# Substitutions in an antibody Fv against a Nitrospira DUF1971 protein

The target was a DUF1971 domain-containing protein from an unclassified Nitrospira, and the binder was an antibody Fv.

Target sequence: MMTEERSLPDDVEPSGKTPLFTNETVPDKILNHHELQAATWGLLTVEAGTVSFFRQGDDAPLAVILPEKPFVILPEEVHYVRLSEDAKFFVTFYKRAKS

Starting design: VH: QVELVQSGAEVKKPGESLKISCKGSGYTFTSYFVGWVRQAPGKGLEWMGIINPSKSETRYSPSFQGQVTISADKSISTAYLQWSSLKASDTAMYYCARALSLKNPHDFAYWGQGTLVTVSS VL: DIALTQPASVSGSPGQSITISCTGTSSDDGGLYFFSWYQQHPGKAPKLMIYEDDERPSGVSNRFSGSKSGNTASLTISGLQAEDEADYYCSSHNLIKQTSVFGGGTKLTVL

Modelled complex:
Amino acid sequence: MMTEERSLPDDVEPSGKTPLFTNETVPDKILNHHELQAATWGLLTVEAGTVSFFRQGDDAPLAVILPEKPFVILPEEVHYVRLSEDAKFFVTFYKRAKS
Amino acid sequence: QVELVQSGAEVKKPGESLKISCKGSGYTFTSYFVGWVRQAPGKGLEWMGIINPSKSETRYSPSFQGQVTISADKSISTAYLQWSSLKASDTAMYYCARALSLKNPHDFAYWGQGTLVTVSS
Amino acid sequence: DIALTQPASVSGSPGQSITISCTGTSSDDGGLYFFSWYQQHPGKAPKLMIYEDDERPSGVSNRFSGSKSGNTASLTISGLQAEDEADYYCSSHNLIKQTSVFGGGTKLTVL
């Protein structure tokens, strides 16, 4: 059985972050159909409520993200999210530092 | 019934100041971003910037940062575009536009009729 | 900074399908987030035709469709009609900076 590590690589740096999203402001495409670009990681940070993270094709969430523990989104990982009614979250993007 | 009505055409000389207006009606003015778009005669559209009227927060294109001021007066549901010193190259049609929705603040679904600004000696 | 490149012109005959391309580059990681398309007839304000790469606003004909592959957005007009003759502009957004740009525009001629 293979164990996959879900963490930011040691050599990535923050490259910017989204606005704070709520159910009222998050575009539908962010919720239901997307992936990050190659060589781009996301760190999903919840400030209020919960965000459930699903990989495409899965019926159960890979994680339910809480304010105390940000969640890493891998490059090119096709995913969906579901928000609690009071959810507030943002994503910080990371890219590898120039060598 | 969303409507954006802009102030009338302007003929100005270089160095003069100008403030043009965009009055919104048929919606809650403070709930949607308003943007400004320039179109020089025979040329394409240029995104100038947007304002969140509820917080008076603005974002500018790098090409227009420091060149114009975008503002709003929410008590009269009006957005403004302002120059302190006009140049001949400011001759253009200027459109205001309202965002499609709270989820799509950069997608302009409702447009004013345009204000033609002519700057010549 | 985002830069968007469109062909200067395209043409088609009534009843045909045509595609207008929009290729983007960005100097930061927030750019090219979503693409939108606007139609502009002479002397008129632009009209939003497509947003979020492939969504149509209410009231826009389903003859207009959008797509994106990599950093290239496409607007496809099927069943081309004389009224489709206009200038078409793509637009894209920077999610981080909360700014946008337009492409240079494409003149569509219906022959």
């Amino acid at each position: 059985m293979m164990t996959e590590e879900r963490s930011l690589p040691d050599d990535v740096e923050p490259s910017g972050k989204t606005p704070l999203f709520t159910n009222e402001t998050v575009p539908d495409k962010i919720l239901n159909h997307h992936e990050l670009q190659a060589a781009t990681w996301g760190l999903l940070t919840v400030e209020a409520g919960t965000v459930s993270f699903f990989r495409q094709g899965d019926d159960a969430p890979l994680a339910v993200i809480l304010p105390e523990k940000p969640f890493v989104i891998l490059p090119e990982e096709v995913h969906y999210v579901r928000l609690s009614e009071d959810a507030k979250f943002f994503v910080t993007f990371y890219k590898r530092a120039k060598s | 019934q969303v409507e954006l009505v802009q102030s009338g055409a302007e003929v100005k000389k270089p160095g003069e100041s100008l403030k043009i207006s965009c009055k919104g009606s048929g919606y809650t003015f403070t709930s949607y971003f308003v943007g400004w778009v320039r179109q020089a005669p025979g040329k394409g559209l240029e995104w100038m910037g947007i304002i969140n009227p509820s917080k008076s927060e603005t974002r500018y294109s790098p090409s227009f940062q420091g060149q114009v001021t975008i503002s709003a007066d929410k008590s009269i549901s009006t957005a403004y575009l302002q120059w302190s010193s006009l140049k001949a190259s400011d001759t253009a049609m200027y459109y205001c536009a309202r965002a499609l929705s709270l989820k799509n603040p950069h997608d302009f679904a409702y447009w004013g009729q345009g204000t033609l600004v002519t700057v010549s000696s | 900074d985002i830069a968007l490149t469109q062909p200067a012109s395209v043409s088609g005959s009534p009843g045909q399908s045509i595609t207008i391309s929009c290729t983007g580059t960005s100097s930061d990681d927030g750019g090219l987030y979503f693409f939108s398309w606007y139609q502009q007839h002479p002397g008129k304000a632009p009209k939003l035709m497509i947003y979020e790469d492939d969504e149509r606003p209410s009231g826009v004909s389903n003859r207009f469709s959008g797509s994106k592959s990599g950093n290239t957005a496409s607007l496809t007009i099927s069943g081309l009609q004389a009224e489709d003759e206009a200038d078409y502009y793509c637009s894209s957004h920077n999610l981080i900076k909360q700014t946008s740009v337009f492409g240079g525009g494409t003149k569509l001629t219906v022959l």

The site included target strand residues S15 to K17, F93 and K95, loop residues from T18 to P27, and a helical stretch from D28 to I30. Numbering is sequential along each chain. Binder residues are marked VH or VL, and all others belong to the target. Every structure and effect described here was predicted, and none rests on a measurement.

1. VL F34D and VL E55I replaced a ring lying against target P27 and K29 and an acid salt-bridged to K29. Once they were introduced, the predicted interaction weakened relative to the starting design. No reliable pose emerged, but losing both partners of K29 may have been responsible.

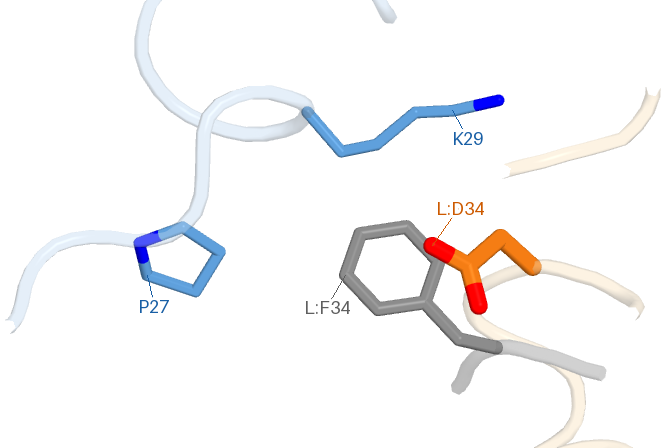
VL F34D beside target P27 and K29, with the old side chain gray, the new one orange and target residues blue. Each close-up shows one of several predicted models, with close polar atoms joined by dashes; the description keeps to bonds found in a majority of the models.

2. VL L95T and VL I96S changed a leucine touching target T18 and F93 and an isoleucine touching G16, K17 and F93. When both were made, computed binding went down sharply. The complex could not be modelled with confidence. Small polar side chains probably covered this patch poorly.

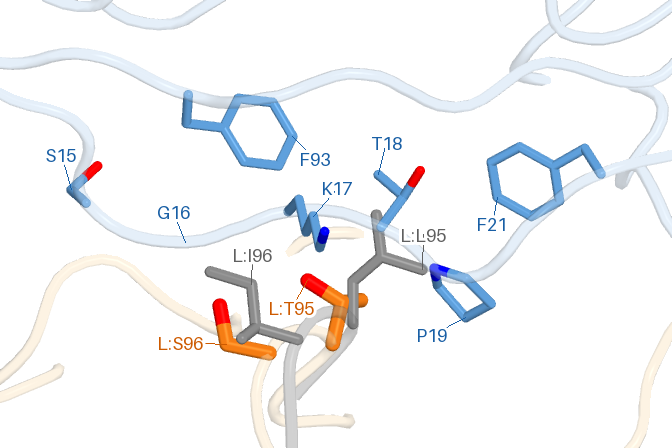
VL L95T and VL I96S near target G16, K17, T18 and F93.

3. VH K103Y was paired with VL Q98M. The lysine had hydrogen-bonded to the backbone of target N23 and V26, lain along E24 to V26 and formed a salt bridge with D28; the glutamine had touched P19. For this variant, predicted binding deteriorated greatly. Its placement was uncertain, but tyrosine presumably could not replace a charged group serving both backbone oxygens and an acid.

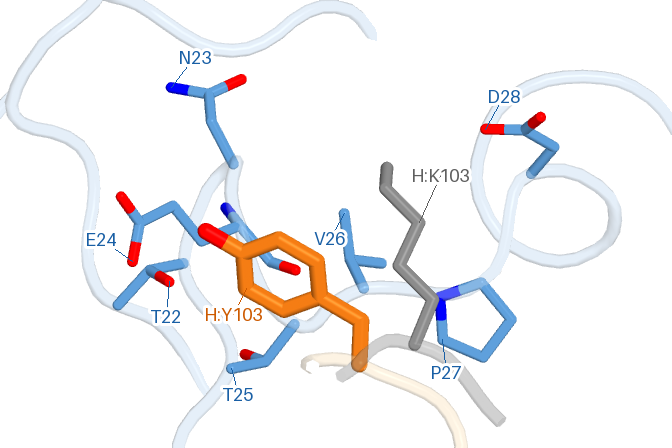
VH K103Y beside target T22 to D28.

4. VL L32I and VL Q98E altered a leucine with no steady target contact and the glutamine on target P19. Predicted affinity after these substitutions improved, and the variant became the current lead. VL I32 now rested on target F93, while VL E98 stayed on P19. Isoleucine's earlier branching may have suited the ring better, although the new acid could also have contributed.

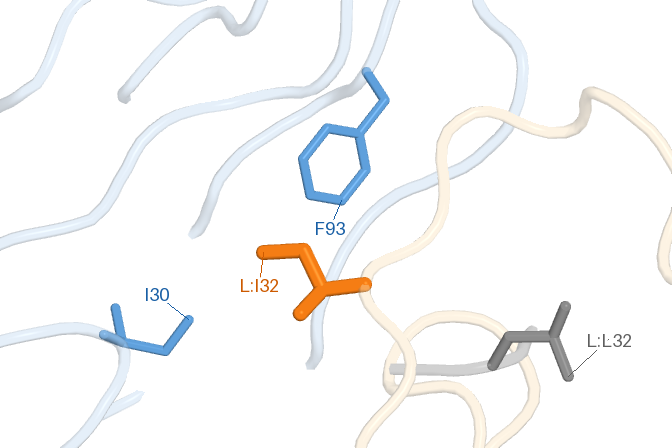
VL L32I near target I30 and F93.

5. VL D28E and VL I96M lengthened an acid touching target K95 and the side chain covering G16, K17 and F93. With these made, binding was predicted to be compromised relative to the current lead. VL E28 formed a salt bridge with target K98, and VL M96 kept the same neighbours. These contacts did not clearly explain the decline.

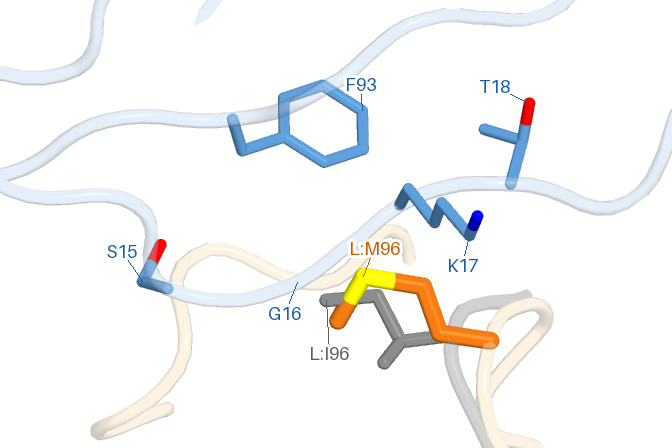
VL I96M beside target G16, K17 and F93.

6. VH E57D shortened an acid with no stable target contact, and VL I32L restored leucine where isoleucine had touched target F93. The variant was predicted to bind less strongly. Neither new residue held a steady contact. Together with step 4, this suggested that isoleucine's fit against F93 mattered, though it was never tested alone.

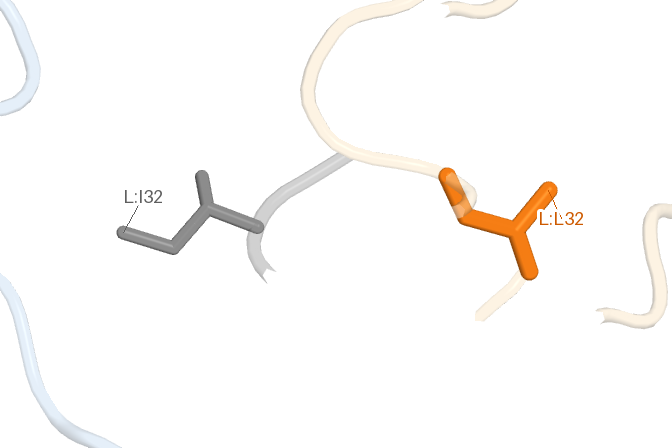
VL I32L, with no target residue near enough to be drawn.

7. VH K103V and VL E98H replaced the lysine engaging target N23, T25, V26 and D28 and the acid on P19. Once they were introduced, the modelled interaction weakened greatly. No dependable pose was found. Valine, short and nonpolar, probably could supply neither the lysine's reach nor its polar bonds.

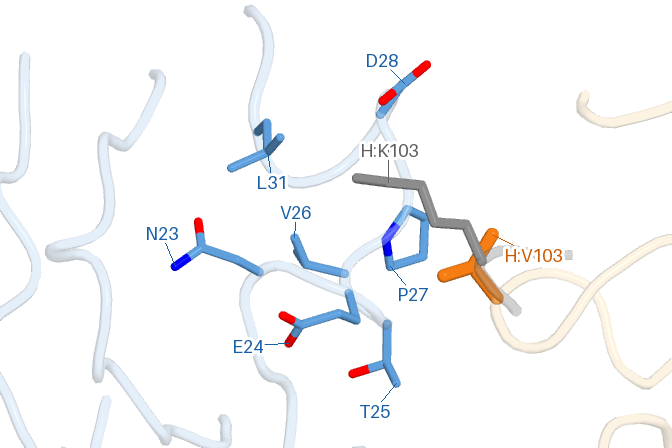
VH K103V beside target N23 to D28.

8. VL F34Y added a hydroxyl to the ring on target P27, K29 and I30, while VL E98Q restored glutamine at P19. When both were made, predicted binding went down. VL Q98 kept its contact, but VL Y34 touched only P27 and K29. Among other shifts, VL I32 left target F93, and VL E52 approached the like-charged target D28. The hydroxyl may have nudged the light chain into a poorer fit.

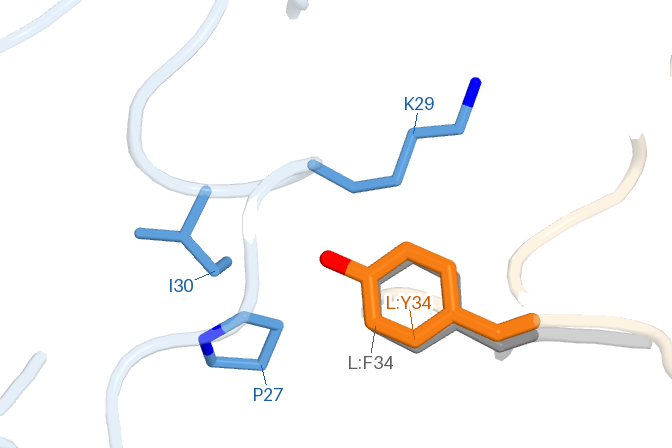
VL F34Y against target P27, K29 and I30.

9. VH K103Y, at the lysine holding the target loop and D28, came with VL D29S, whose original backbone had hydrogen-bonded to target S15. For this variant, computed binding deteriorated severely. No trustworthy pose resulted, and the resemblance to step 3 pointed to the lost lysine.

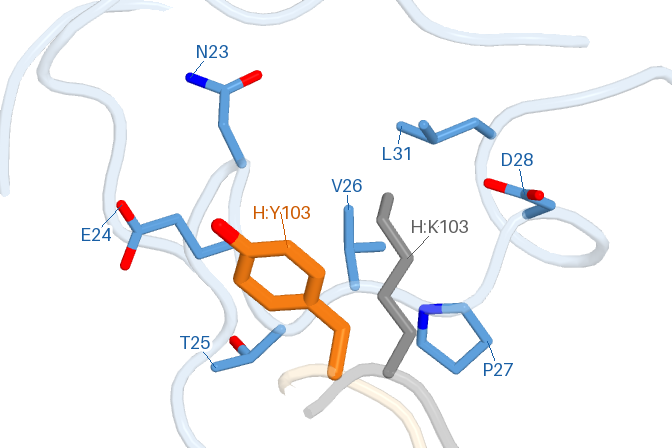
VH K103Y near target N23 to D28 and L31.

10. VL G30S and VL F34W enlarged a glycine that only grazed target S15, T40, F93 and K95, and the ring on P27, K29 and I30. Predicted affinity after these substitutions improved greatly, making this the current lead. VL S30 settled against F93, and VL W34 kept the phenylalanine's partners. The backbones of VL S27 and VL G31 gained hydrogen bonds to target K95 and Q37, respectively, and VL I32 reached H34. Salt bridges from VL D54 and VL E55 to target K29 disappeared. The larger ring and the serine may together have seated CDR-L1 more snugly, outweighing those losses.

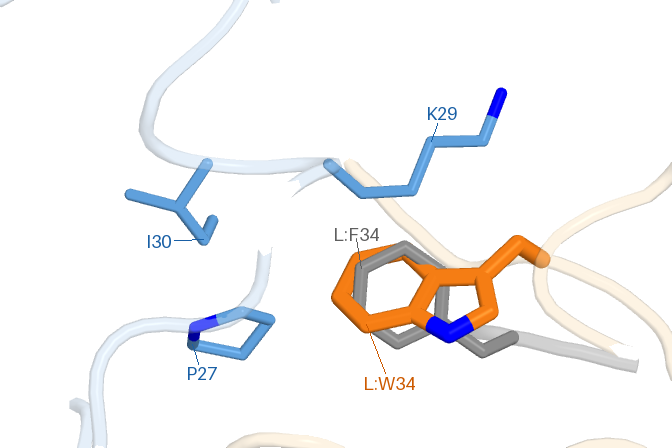
VL F34W against target P27, K29 and I30.

11. VL I96D and VL E98Y replaced the isoleucine on target G16, K17 and F93 and the acid on P19. With these made, binding was expected to be badly compromised. VL Y98 still touched P19, but VL D96 retained only K17, and the backbone bonds to target K95 and Q37 vanished. A carboxylate probably suited the nonpolar surface of F93 poorly.

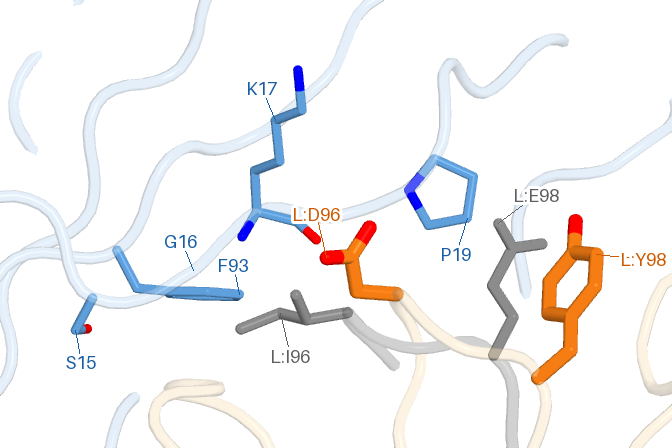
VL I96D and VL E98Y near target G16, K17, P19 and F93.

12. VL W34Y changed the ring on target P27, K29 and I30, and VL E52W replaced an acid touching K29 near target D28. The variant was predicted to bind far less strongly. It could not be placed reliably. Any relief of charge repulsion was apparently outweighed, perhaps by crowding at K29 or reduced cover of the helix.

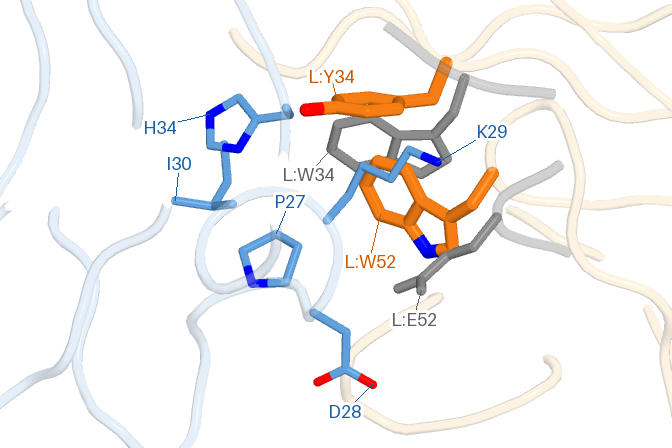
VL E52W and VL W34Y around target P27 to I30.

13. VL D28N neutralized an acid that brushed target S15, K95 and K98, and VL S30R replaced the serine on F93. Once they were introduced, the computed interaction weakened sharply. VL N28 had no steady contact. VL R30 hydrogen-bonded to the backbone of target K95 and R96 but sat near the positive K98, and CDR-L1 lost its backbone bonds to S15, Q37 and K95. Arginine's bulk and charge probably displaced the loop.

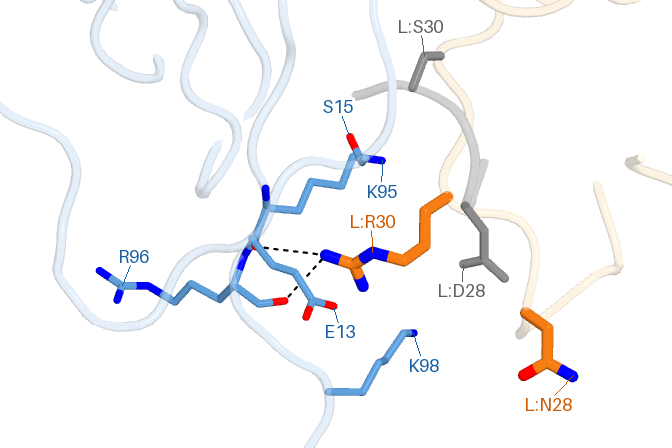
VL S30R and VL D28N near target S15, K95, R96 and K98.

14. VH A99G, at a position without steady target contact, accompanied VH K103Y at the lysine bound to the target loop and D28. When both were made, modelled binding went down steeply. The pose was again unresolved, as with every variant carrying this tyrosine, which made it the likelier cause.

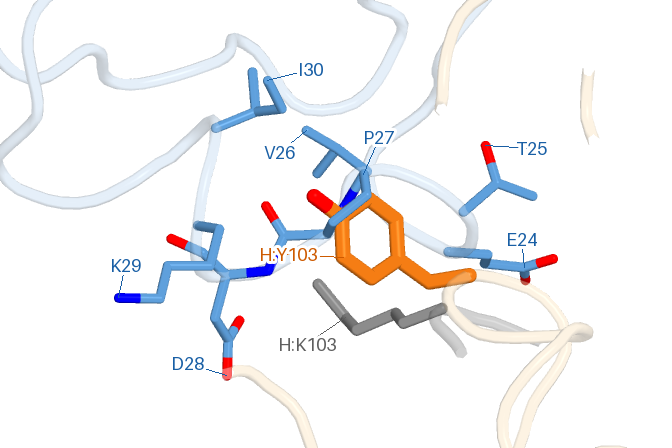
VH K103Y beside target E24 to I30.

15. VL W34V and VL D53Y replaced the ring on target P27, K29 and I30 and an acid salt-bridged to K29. For this variant, predicted binding deteriorated greatly. No convincing pose was obtained. As in step 1, removing both aromatic cover and a negative charge probably left K29 poorly accommodated.

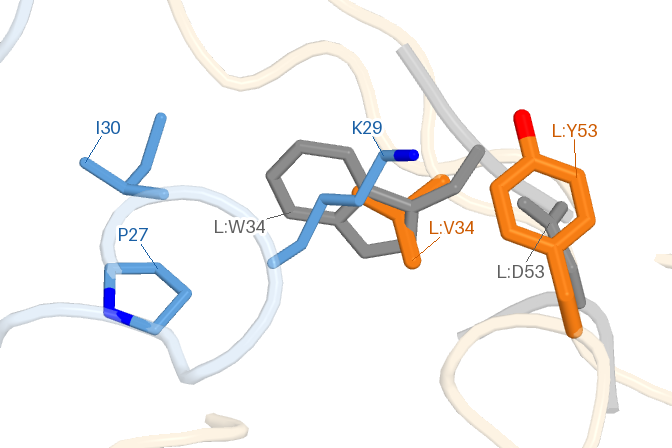
VL W34V and VL D53Y near target P27, K29 and I30.

16. VL D29L and VL G31Y altered residues whose backbones bonded to target S15 and Q37, respectively. Predicted affinity after these substitutions was reduced. VL L29 made no lasting contact, and VL Y31 lay on F93 while VL S30 left it. The VL S27 bond to target K95 and the VH K103 salt bridge also went. The added ring apparently could not repay the lost polar contacts.

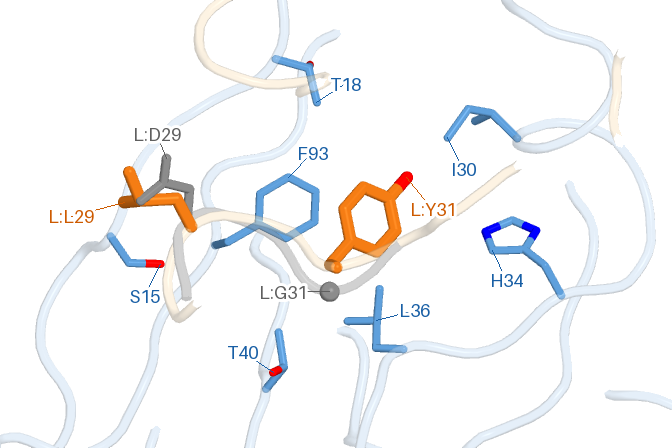
VL G31Y and VL D29L near target S15, H34, L36 and F93.

17. VH K103Q and VL D29L replaced the lysine linking the target loop with D28 and the aspartate bonded to S15. With these made, binding was predicted to be heavily compromised. VH Q103 still lay along the loop and bonded to the E24 backbone, but lacked the salt bridge and the bonds to N23 and V26. VL L29 lost S15. A neutral hydrogen-bond donor seemed a poor stand-in for lysine, though the leucine may have shared the cost.

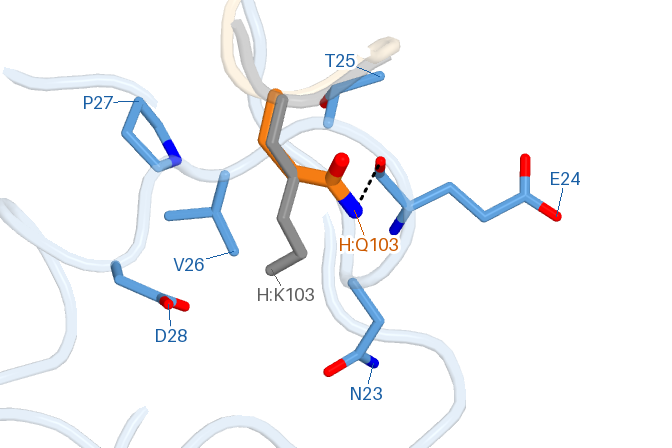
VH K103Q beside target N23 to D28.

18. VL D29V and VL L95Y changed the aspartate bonded to target S15 and the leucine on T18. The variant was computed to bind much less strongly. The VL V29 backbone bonded to target K95 instead, VL Y95 lay on P27, and CDR-L1 lost contacts with Q37 and H34. This exchange of partners suggested that the light chain had shifted.

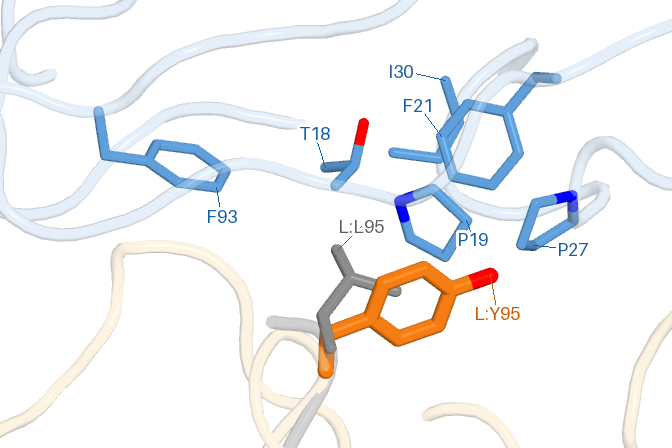
VL L95Y near target T18, P27 and F93.

The best design overall came from step 10. It carried VL G30S, VL L32I, VL F34W and VL Q98E, had a confidently modelled interface, and was predicted to bind far better than the starting design.

Final design: VH: QVELVQSGAEVKKPGESLKISCKGSGYTFTSYFVGWVRQAPGKGLEWMGIINPSKSETRYSPSFQGQVTISADKSISTAYLQWSSLKASDTAMYYCARALSLKNPHDFAYWGQGTLVTVSS VL: DIALTQPASVSGSPGQSITISCTGTSSDDSGIYWFSWYQQHPGKAPKLMIYEDDERPSGVSNRFSGSKSGNTASLTISGLQAEDEADYYCSSHNLIKETSVFGGGTKLTVL

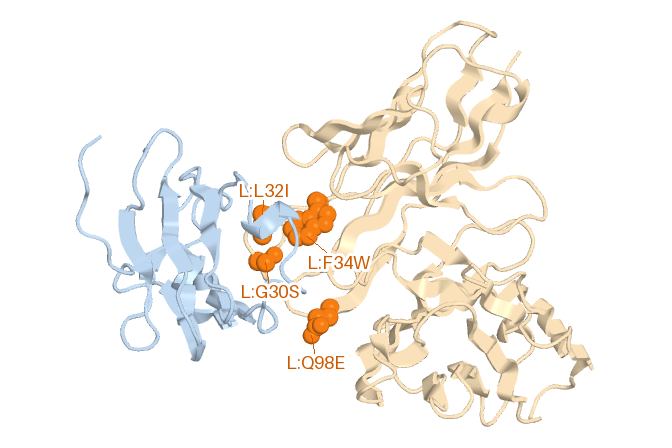
The final complex, with the target pale blue, the binder pale orange and the substituted side chains as orange spheres.

The predictions favored lysine at VH 103, where it could reach both the target loop backbone and D28. They favored tryptophan at VL 34 over target P27, K29 and I30, with an acid such as VL D53 beside K29. Around target F93 and T18, they preferred aliphatic side chains at VL 32, VL 95 and VL 96. Small residues at VL 30 and VL 31, with VL D29 retained, went with CDR-L1 backbone bonds to target S15, Q37 and K95. VL E98 covered P19, though its own contribution was unclear.

Because substitutions came in pairs, these preferences remained inferences. The predictions argued against replacing the VH lysine, putting small side chains at VL 34, making VL 95 or VL 96 polar, and adding bulk at VL 29 to VL 31 at the expense of backbone hydrogen bonds.